Antibody Fv variants against a Pediococcus DUF2089 domain-containing protein

The target was a DUF2089 domain-containing protein from Pediococcus, with the sequence: MEKWISNLSDEELAFIKVFILSSGSLKKMARYYDVSYPTIRTKTDQLIKKIKRLDDNENKKGFKEQIMNLVIEDEISLQAAEKILALREEELKK

The starting Fv, numbered sequentially along each chain, was: VH: EVTLKESGPALVKPTQTLTLTCTFSGFSEPLSEISAGWIRQPPGKALEWLANIYPLDVKLYNPSLKNRLTISKDTSKNQVVLTMTNMDPVDTATYYCARRANLAFDVWGQGTMVTVSS VL: DIQMTQSPSSLSASVGDRVTITCLASEDVYDNLAWYQQKPGKAPKLLIYAASNLQSGVPSRFSGSGSGTDYTLTISSLQPEDFATYYCQQDMLSSMTFGGGTKVEIK

Here is the predicted structure of the unmutated complex.
């Protein structure tokens, strides 16, 4: 299971299910949840931002783990690993 | 005429689990297509939302009570069921069920008083 | 969580008075706001939905207005049957909050 999926609440997963069953129609979602269209727009945008953040964090963890394995295997120094991780972090801030 | 009626125990001891049922009568839609919720009101205090249930078994809970609440539909009995665990005297309240439509709770049950005491 | 600040908490008024009750939300609720009336020992009754729409069967002396974070219930000419407690309620899906209530009493 993708890590970003496991970090969503049951309510957020239900929201995605309804989105797919509505064929992506936010108007149908607003009727389904019985709220205004701007409310659905806002919740969709919030969920998009959360998924992007969770996906970015997963990429950082995976990369960090691979670099630290190189340290464990004595292929690079800890100091080199820390520099590599810092350079990547600076690049991702753009 | 459409009505909702809450039923359940009037008295519950601390730590016990409360189960309330809401029976839907006179609605033209099947319960599977109805959105509903539970709201409570301690004596002399404001209304507090507990949970909603929507079609496709989608559920929303009050975040402060989420770990204690379960809402479900029993379509064979035309009922919405609320379960609340680990009851405490502060949970003493009138419990209402309500149908959700048109951006609001438009049909309410009469409420059922639940007292939690030793 | 969206906090709802309802004011006043109570008021005294005479039959015929114009009464105004306000609800302030801690963030935009996009007109997902309802007003309910509750009499002692009774369930709440829906008055206004979607901020400004009058529920069927509710007298036209009731009106709702506002947008964003600021919402108002107005009773244009208070009647004897209007002495009750009034609640606003927002619904932004993950959180529903009722206001603290406004008790309207006979002066």
């Amino acid at each position: 299971m993708e890590k970003w999926i496991s970090n969503l609440s049951d309510e957020e997963l239900a929201f995605i299910k309804v989105f797919i069953l509505s064929s992506g129609s936010l108007k149908k979602m607003a009727r389904y949840y019985d709220v205004s269209y701007p409310t659905i727009r806002t919740k969709t945008d919030q969920l998009i931002k959360k998924i992007k953040r969770l996906d970015d964090n997963e990429n950082k963890k995976g990369f960090k783990e691979q670099i630290m394995n190189l340290v464990i295997e004595d292929e690079i120094s800890l100091q080199a690993a820390e520099k590599i991780l810092a350079l990547r972090e600076e690049e991702l801030k753009k | 005429e459409v009505t909702l009626k809450e039923s359940g125990p009037a008295l519950v001891k601390p730590t016990q689990t409360l189960t309330l049922t809401c029976t839907f009568s006179g609605f033209s839609e099947p319960l599977s297509e109805i959105s509903a919720g539970w709201i409570r009101q301690p004596p002399g205090k404001a209304l507090e939302w507990l949970a909603n249930i929507y079609p496709l078994d989608v559920k929303l809970y009050n975040p402060s009570l989420k770990n204690r609440l379960t809402i479900s539909k029993d379509t064979s009995k035309n009922q919405v069921v609320l379960t609340m665990t680990n009851m405490d005297p502060v949970d003493t309240a009138t419990y209402y069920c309500a149908r959700r439509a048109n951006l609001a709770f438009d049909v309410w049950g009469q409420g059922t008083m639940v007292t939690v005491s030793s | 969580d969206i906090q709802m600040t309802q004011s006043p908490s109570s008021l005294s008024a005479s039959v015929g008075d114009r009464v105004t009750i306000t609800c302030l939300a801690s963030e935009d609720v996009y007109d997902n706001l309802a007003w309910y009336q509750q009499k002692p020992g009774k369930a709440p009754k829906l008055l206004i939905y979607a901020a400004s729409n009058l529920q069927s069967g509710v007298p036209s002396r009731f009106s709702g207005s506002g947008s964003g974070t600021d919402y108002t219930l107005t009773i244009s000419s208070l009647q004897p049957e209007d002495f009750a407690t009034y609640y606003c309620q927002q619904d932004m899906l993950s959180s529903m909050t009722f206001g603290g209530g406004t008790k309207v009493e006979i002066k």

All structures, and all verdicts on whether binding rose, fell or held, were computed rather than measured.

The first step was VH Leu60Lys in CDR-H2, where the leucine rested against target Glu11. The mutation weakened predicted affinity relative to the parent, meaning the best design so far. No reliable pose emerged, so the cause was unclear, but offering the glutamate an opposite charge was not enough.

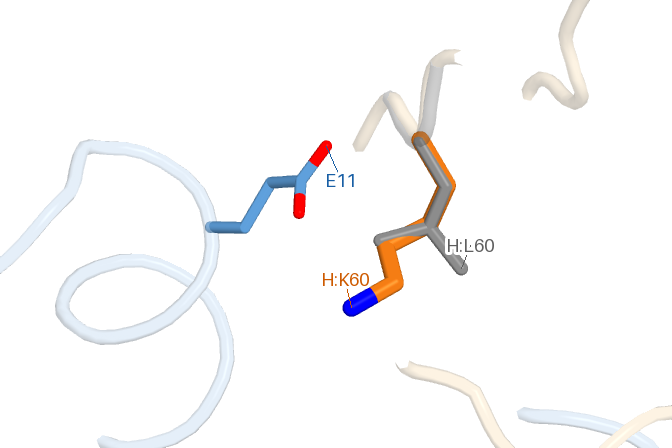
VH Leu60Lys beside target Glu11, with the old side chain gray, the new one orange and the target blue. Throughout, dashed lines are the polar contacts of just the one model drawn; the discussion ignores those that don't recur across predictions.

Step 2 combined VH Asn102Arg in CDR-H3 with VL Leu93Trp in CDR-L3. The asparagine's backbone hydrogen-bonded to target Asp34, and the leucine sat among target Phe15, Tyr33, Val35 and Lys43. This variant was predicted to engage the target less strongly than the parent. Its placement was uncertain, and either larger side chain may have caused crowding.

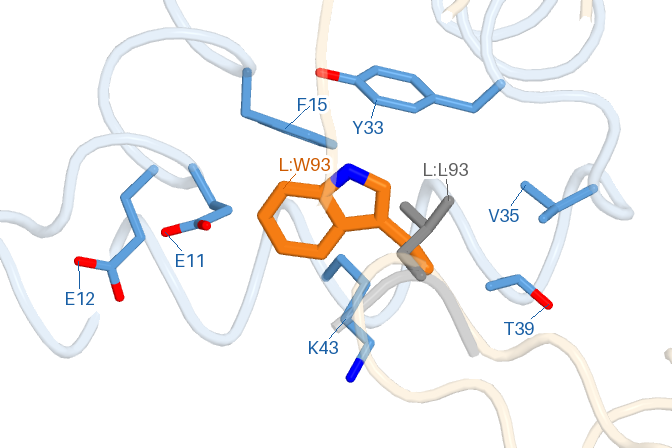
VL Leu93Trp among target Phe15, Tyr33, Val35 and Lys43.

Step 3 repeated VH Leu60Lys, beside target Glu11, and added VL Asp91Trp in CDR-L3, where the aspartate only grazed target Asp34, Val35 and Thr39. Following these mutations, the complex was predicted to be far less stable. The drop exceeded that of the lysine alone, implicating the bulky tryptophan, though there was no dependable structure to show how.

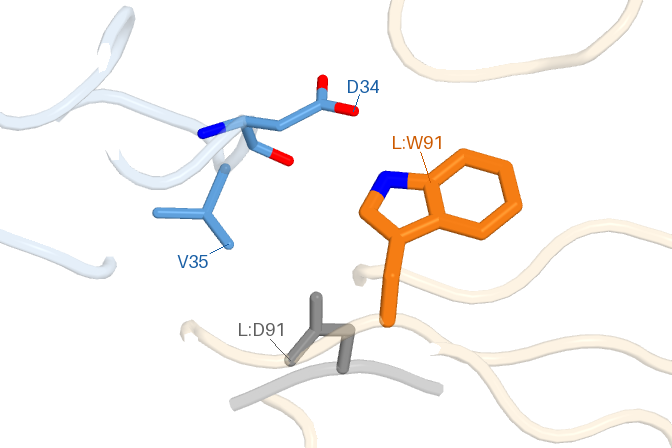
VL Asp91Trp near target Asp34 and Val35.

Step 4, VL Met92Tyr, replaced a CDR-L3 residue that lay against target Thr39 and Lys43 and hydrogen-bonded to the latter through its backbone. Computed binding regressed from the parent's. The binding mode was unresolved, but a rigid ring may have fitted less easily than flexible methionine.

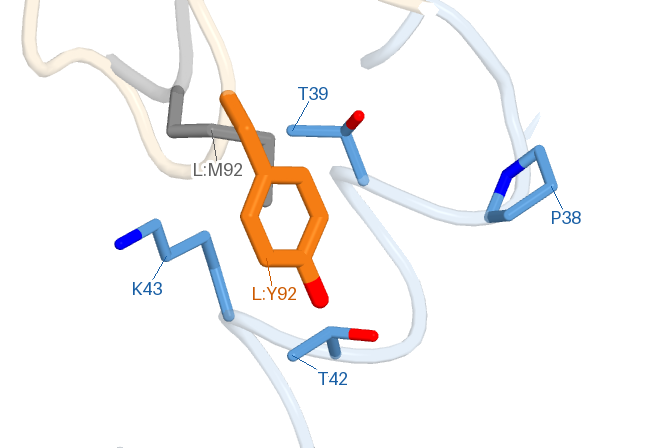
VL Met92Tyr, laid onto the parent's pose, with target Pro38, Thr39, Thr42 and Lys43.

Step 5 paired VH Tyr54Met in CDR-H2 with VL Tyr30Trp in CDR-L1. The VH tyrosine contacted target Tyr32 and Tyr33. The VL tyrosine touched target Pro38 and Thr42, hydrogen-bonding to Thr42 and, through its backbone, to target Ser36. Introduced together, the mutations compromised predicted affinity. Their effects could not be separated, and the new contacts were uncertain.

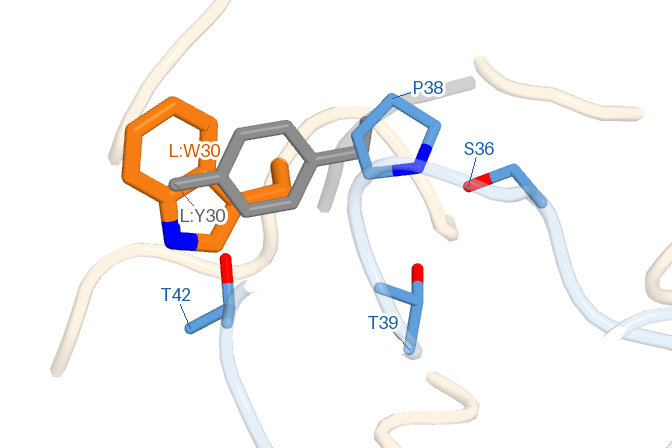
VL Tyr30Trp with target Ser36, Pro38, Thr39 and Thr42.

Step 6, still on the starting design, was VH Leu103Phe in CDR-H3. The leucine packed against target Asp34 and Val35, with its backbone hydrogen-bonded to Asp34. The mutation left predicted affinity about as it was and was not kept. Phenylalanine made the same contacts, so extra hydrophobic bulk apparently added little, while VH Arg100 lost its salt bridge to target Asp34.

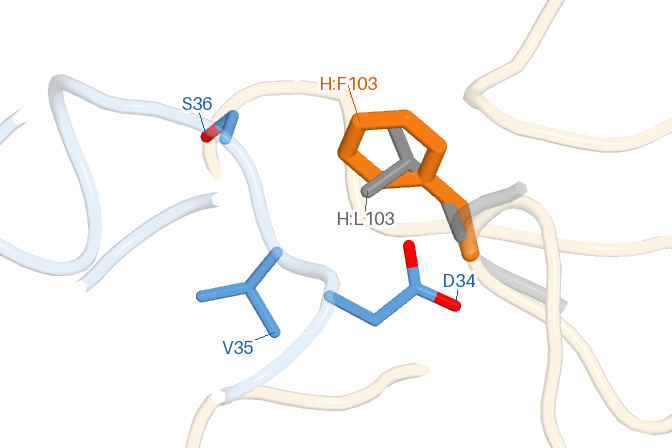
VH Leu103Phe beside target Asp34, Val35 and Ser36.

Step 7, VH Leu103Arg, replaced the same leucine over target Asp34 and Val35. This variant was predicted to engage the target more strongly and became the parent. Arginine kept the backbone bond and lay along target Val35 and Ser36, while VL Asn32 stopped packing against that serine. No new salt bridge appeared, so a long side chain with a polar tip may simply have suited this largely polar loop.

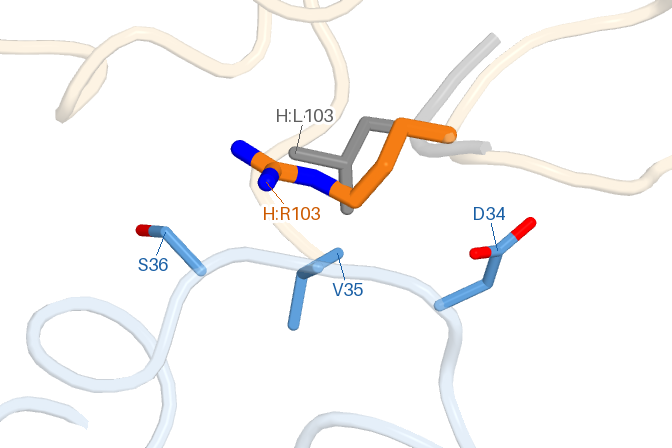
VH Leu103Arg beside target Asp34, Val35 and Ser36.

Step 8 combined VL Asp91Pro and VL Leu93Arg. The aspartate skirted target Tyr33, Asp34 and Val35, while the leucine nestled against target Tyr33, Val35 and Lys43. Following these mutations, the modelled complex was far less stable and had no trustworthy pose. Proline may have distorted CDR-L3, or arginine may have been unwelcome in a hydrophobic site beside a lysine.

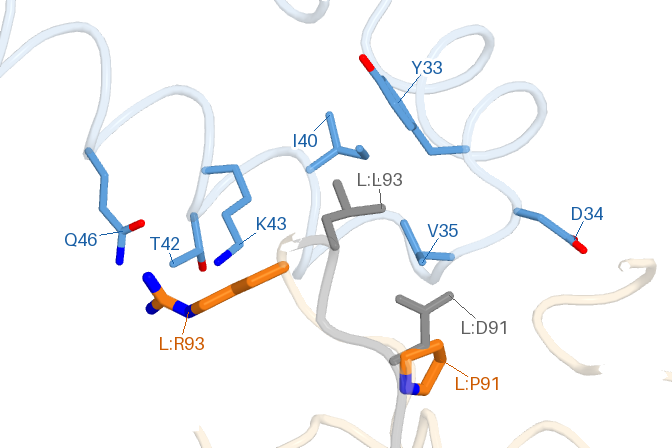
VL Asp91Pro and Leu93Arg, laid onto the parent's pose, near target Tyr33, Asp34, Val35 and Lys43.

Step 9 was VL Ser94Asp, at a CDR-L3 serine that hydrogen-bonded to target Lys43. Computed binding was essentially unchanged from the parent's, and serine stayed. A salt bridge replaced the hydrogen bond, but its benefit may have been offset by the cost of stripping water from the charges.

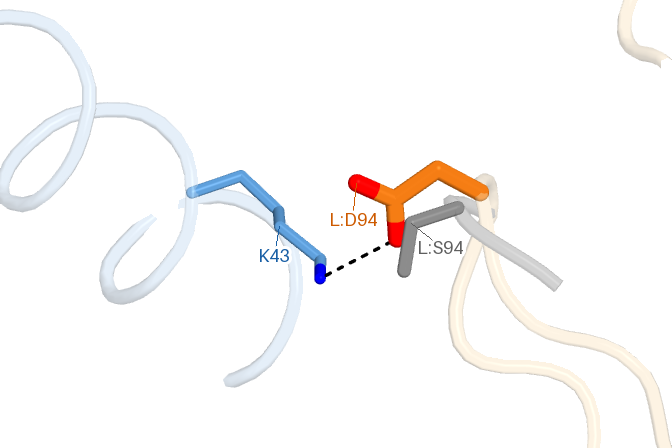
VL Ser94Asp beside target Lys43.

Step 10, VL Leu93Tyr, changed the leucine lying against target Tyr33, Val35 and Lys43. Introduced alone, it compromised predicted affinity. Tyrosine reached target Phe15 and hydrogen-bonded to the backbone of target Glu11, but gave up Val35, and VL Met92 lost its backbone bond to target Lys43. Despite the new contacts, the ring probably fitted less well than compact leucine.

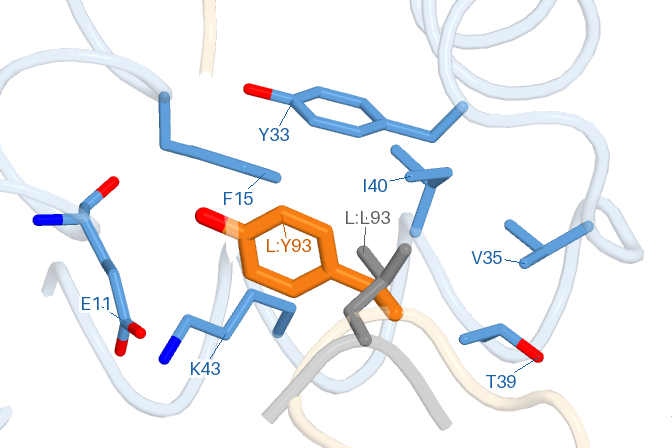
VL Leu93Tyr among target Glu11, Phe15, Tyr33, Val35 and Lys43.

Step 11 was VL Tyr30Ala. In this parent the tyrosine leaned on target Pro38, and its backbone hydrogen-bonded to target Ser36. The mutation weakened predicted affinity. The backbone bond survived, but the proline contact disappeared, as did the bond from VL Ser94 to target Lys43. Aromatic rings pack well against proline, and alanine was probably too small to substitute.

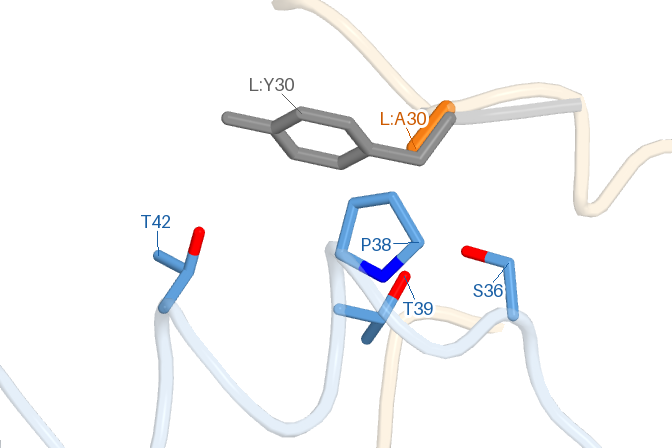
VL Tyr30Ala with target Ser36, Pro38, Thr39 and Thr42.

Step 12, VH Tyr54Gly, replaced the ring that met target Tyr32 and Tyr33. This variant was predicted to engage the target far less strongly than the parent. Glycine hardly reached target Tyr32, and the backbone bonds from VH Pro55 to that tyrosine and from VH Leu56 to target Lys17 were lost. Neighbouring residues repacked, suggesting that the ring both supplied aromatic contact and held CDR-H2 in position.

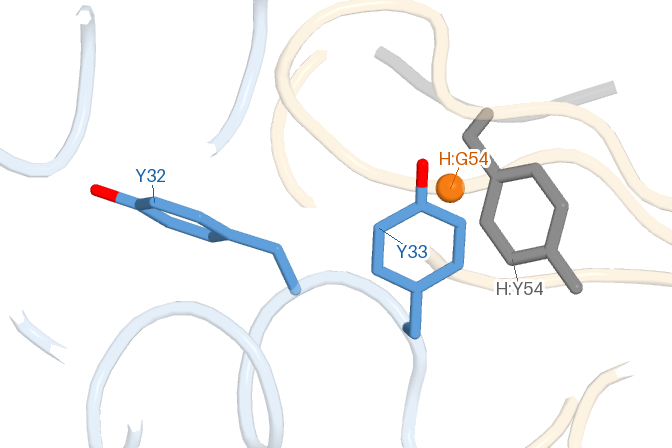
VH Tyr54Gly beside target Tyr32 and Tyr33.

Step 13 paired VH Pro55Leu with VH Arg103His. The proline touched target Tyr32 and the arginine target Val35 and Ser36, while their backbones bonded to target Tyr32 and Asp34 respectively. Following these mutations, the complex was predicted to be far less stable. Histidine added hydrogen bonds to the target backbone at Asp34 and Val35, but CDR-H2 again lost its bonds to target Tyr32 and Lys17. That disruption was a plausible cause, although neither mutation was tested alone.

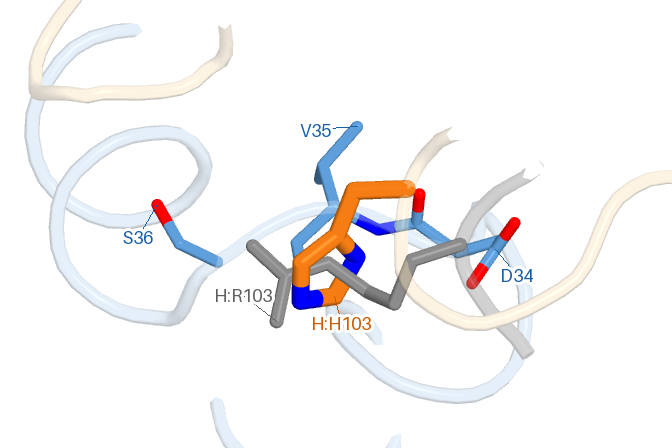
VH Arg103His beside target Asp34, Val35 and Ser36.

Step 14 combined VL Asn32Asp in CDR-L1 with VL Asp91Leu. The asparagine touched target Val35 and hydrogen-bonded to target Ser36 and Thr39, while the aspartate only brushed target Tyr33, Asp34 and Val35. Computed binding improved on the parent's, and both mutations were carried forward. VL Asp32 kept the hydrogen bonds and added packing against target Ser36, whereas VL Leu91 scarcely reached target Val35. Nearby, VL Leu93 regained target Phe15, and VL Met92 lost its bond to target Lys43. The new carboxylate may have accepted stronger hydrogen bonds, or removing the old one may have eased repulsion from target Asp34. Neither mutation could be credited separately.

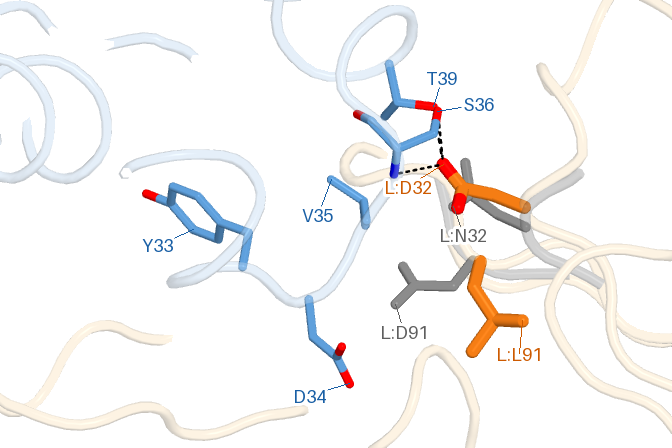
VL Asn32Asp and Asp91Leu with target Tyr33, Asp34, Val35, Ser36 and Thr39.

Step 15 was VH Pro55Phe, at the proline that touched target Tyr32 and bonded to it through the backbone. Introduced into the new parent, it reduced predicted affinity. Phenylalanine still contacted that tyrosine, but the backbone bond vanished, along with the one from VH Leu56 to target Lys17. Proline's rigidity had probably kept the loop shaped for both.

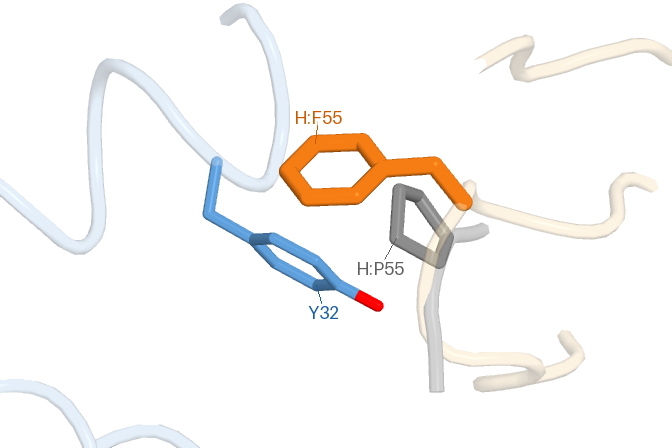
VH Pro55Phe beside target Tyr32.

Step 16, VH Arg103Tyr, replaced the arginine lying along target Val35 and Ser36. The mutation left predicted affinity about the same, and arginine was retained. Tyrosine kept the backbone bond to target Asp34 and packed against Asp34 and Val35, as leucine and phenylalanine had, so contacts alone did not explain the ranking. A polar tip may have mattered more than positive charge.

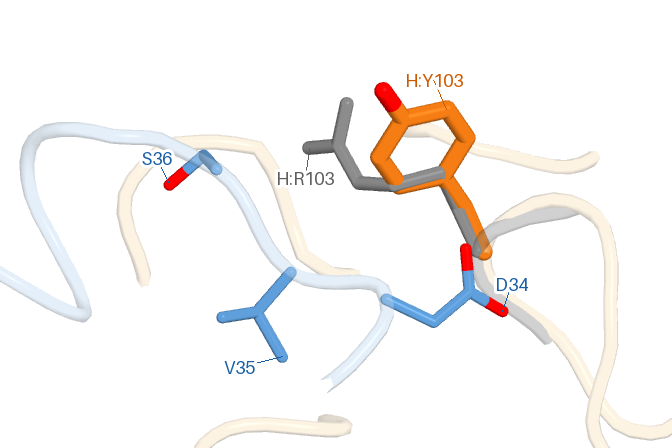
VH Arg103Tyr beside target Asp34, Val35 and Ser36.

Step 17 combined VH Arg103Leu, at that same contact with target Val35 and Ser36, and VH Ala104Gly, at an alanine that only grazed target Asp34. This variant was predicted to engage the target less strongly than the parent. Leucine resumed its original contacts, glycine remained peripheral, and VH Arg100 gained a bond to the backbone of target Tyr33. The decline matched the earlier preference for arginine, though glycine may also have loosened the loop.

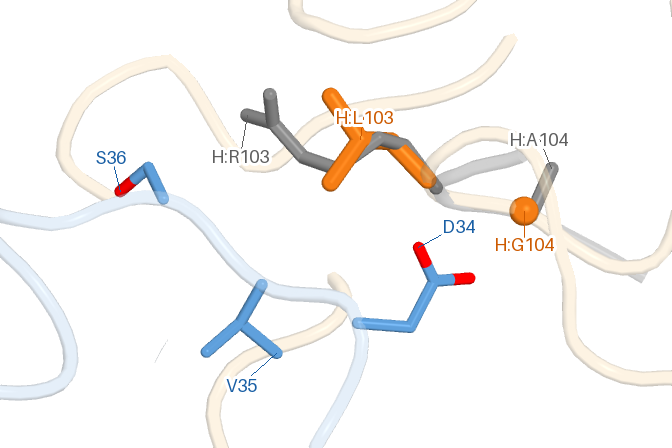
VH Arg103Leu and Ala104Gly near target Asp34, Val35 and Ser36.

Step 18 paired VH Pro55Leu with VL Asp32Tyr. The proline met target Tyr32, while the aspartate sat against target Val35 and Ser36 and hydrogen-bonded to Ser36 and Thr39. Following these mutations, the modelled complex was far less stable, and its geometry was uncertain. Leucine may have unsettled CDR-H2, and tyrosine may have been too large for the aspartate's hydrogen-bond network.

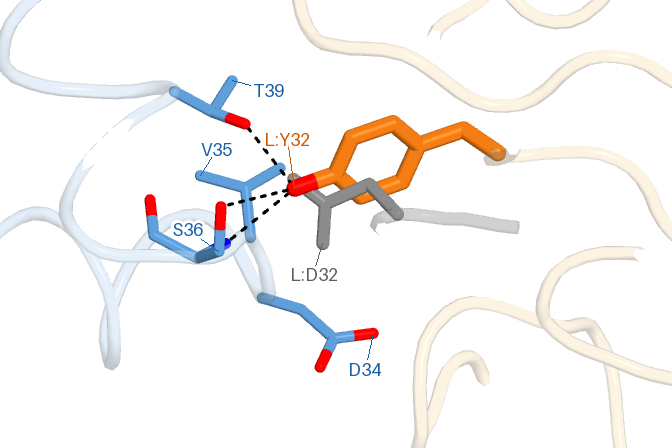
VL Asp32Tyr with target Asp34, Val35, Ser36 and Thr39.

The highest-ranked design came from step 14 and carried VH Leu103Arg, VL Asn32Asp and VL Asp91Leu. Its predicted binding was far better than the start's, and its interface was modelled with confidence.

Its sequence was: VH: EVTLKESGPALVKPTQTLTLTCTFSGFSEPLSEISAGWIRQPPGKALEWLANIYPLDVKLYNPSLKNRLTISKDTSKNQVVLTMTNMDPVDTATYYCARRANRAFDVWGQGTMVTVSS VL: DIQMTQSPSSLSASVGDRVTITCLASEDVYDDLAWYQQKPGKAPKLLIYAASNLQSGVPSRFSGSGSGTDYTLTISSLQPEDFATYYCQQLMLSSMTFGGGTKVEIK

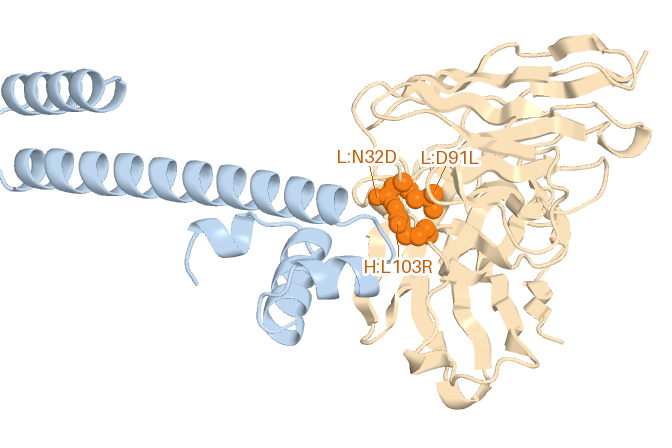
The final complex, with the target pale blue, the binder pale orange and the side chains that differ from the start as orange spheres.

Overall, the predictions favored a binder that gripped the target's Asp34 to Ser36 loop with polar groups. VH Arg100 formed a salt bridge with target Asp34, and the backbone of VH residues 101 to 103 hydrogen-bonded to it. VH 103 did best with a long, polar-tipped side chain, either arginine or tyrosine. In VL, the preferred pairing was Asp32, bonding to target Ser36 and Thr39, with an uncharged Leu91.

Around that loop, the predictions favored VH Tyr54 and a rigid VH Pro55 at the target's Tyr32 and Tyr33 patch, and VH Leu60 beside target Glu11, which also paired with VH Lys66. They also favored the ring of VL Tyr30 on target Pro38, flexible VL Met92 on target Thr39, and compact VL Leu93 among target Phe15, Tyr33 and Val35. They argued against removing the rings at VH 54 or VL 30, replacing VH Pro55, placing lysine at VH 60 or putting aromatic bulk at VL 91 to 93. An added hydrogen bond or salt bridge did not by itself ensure better predicted binding.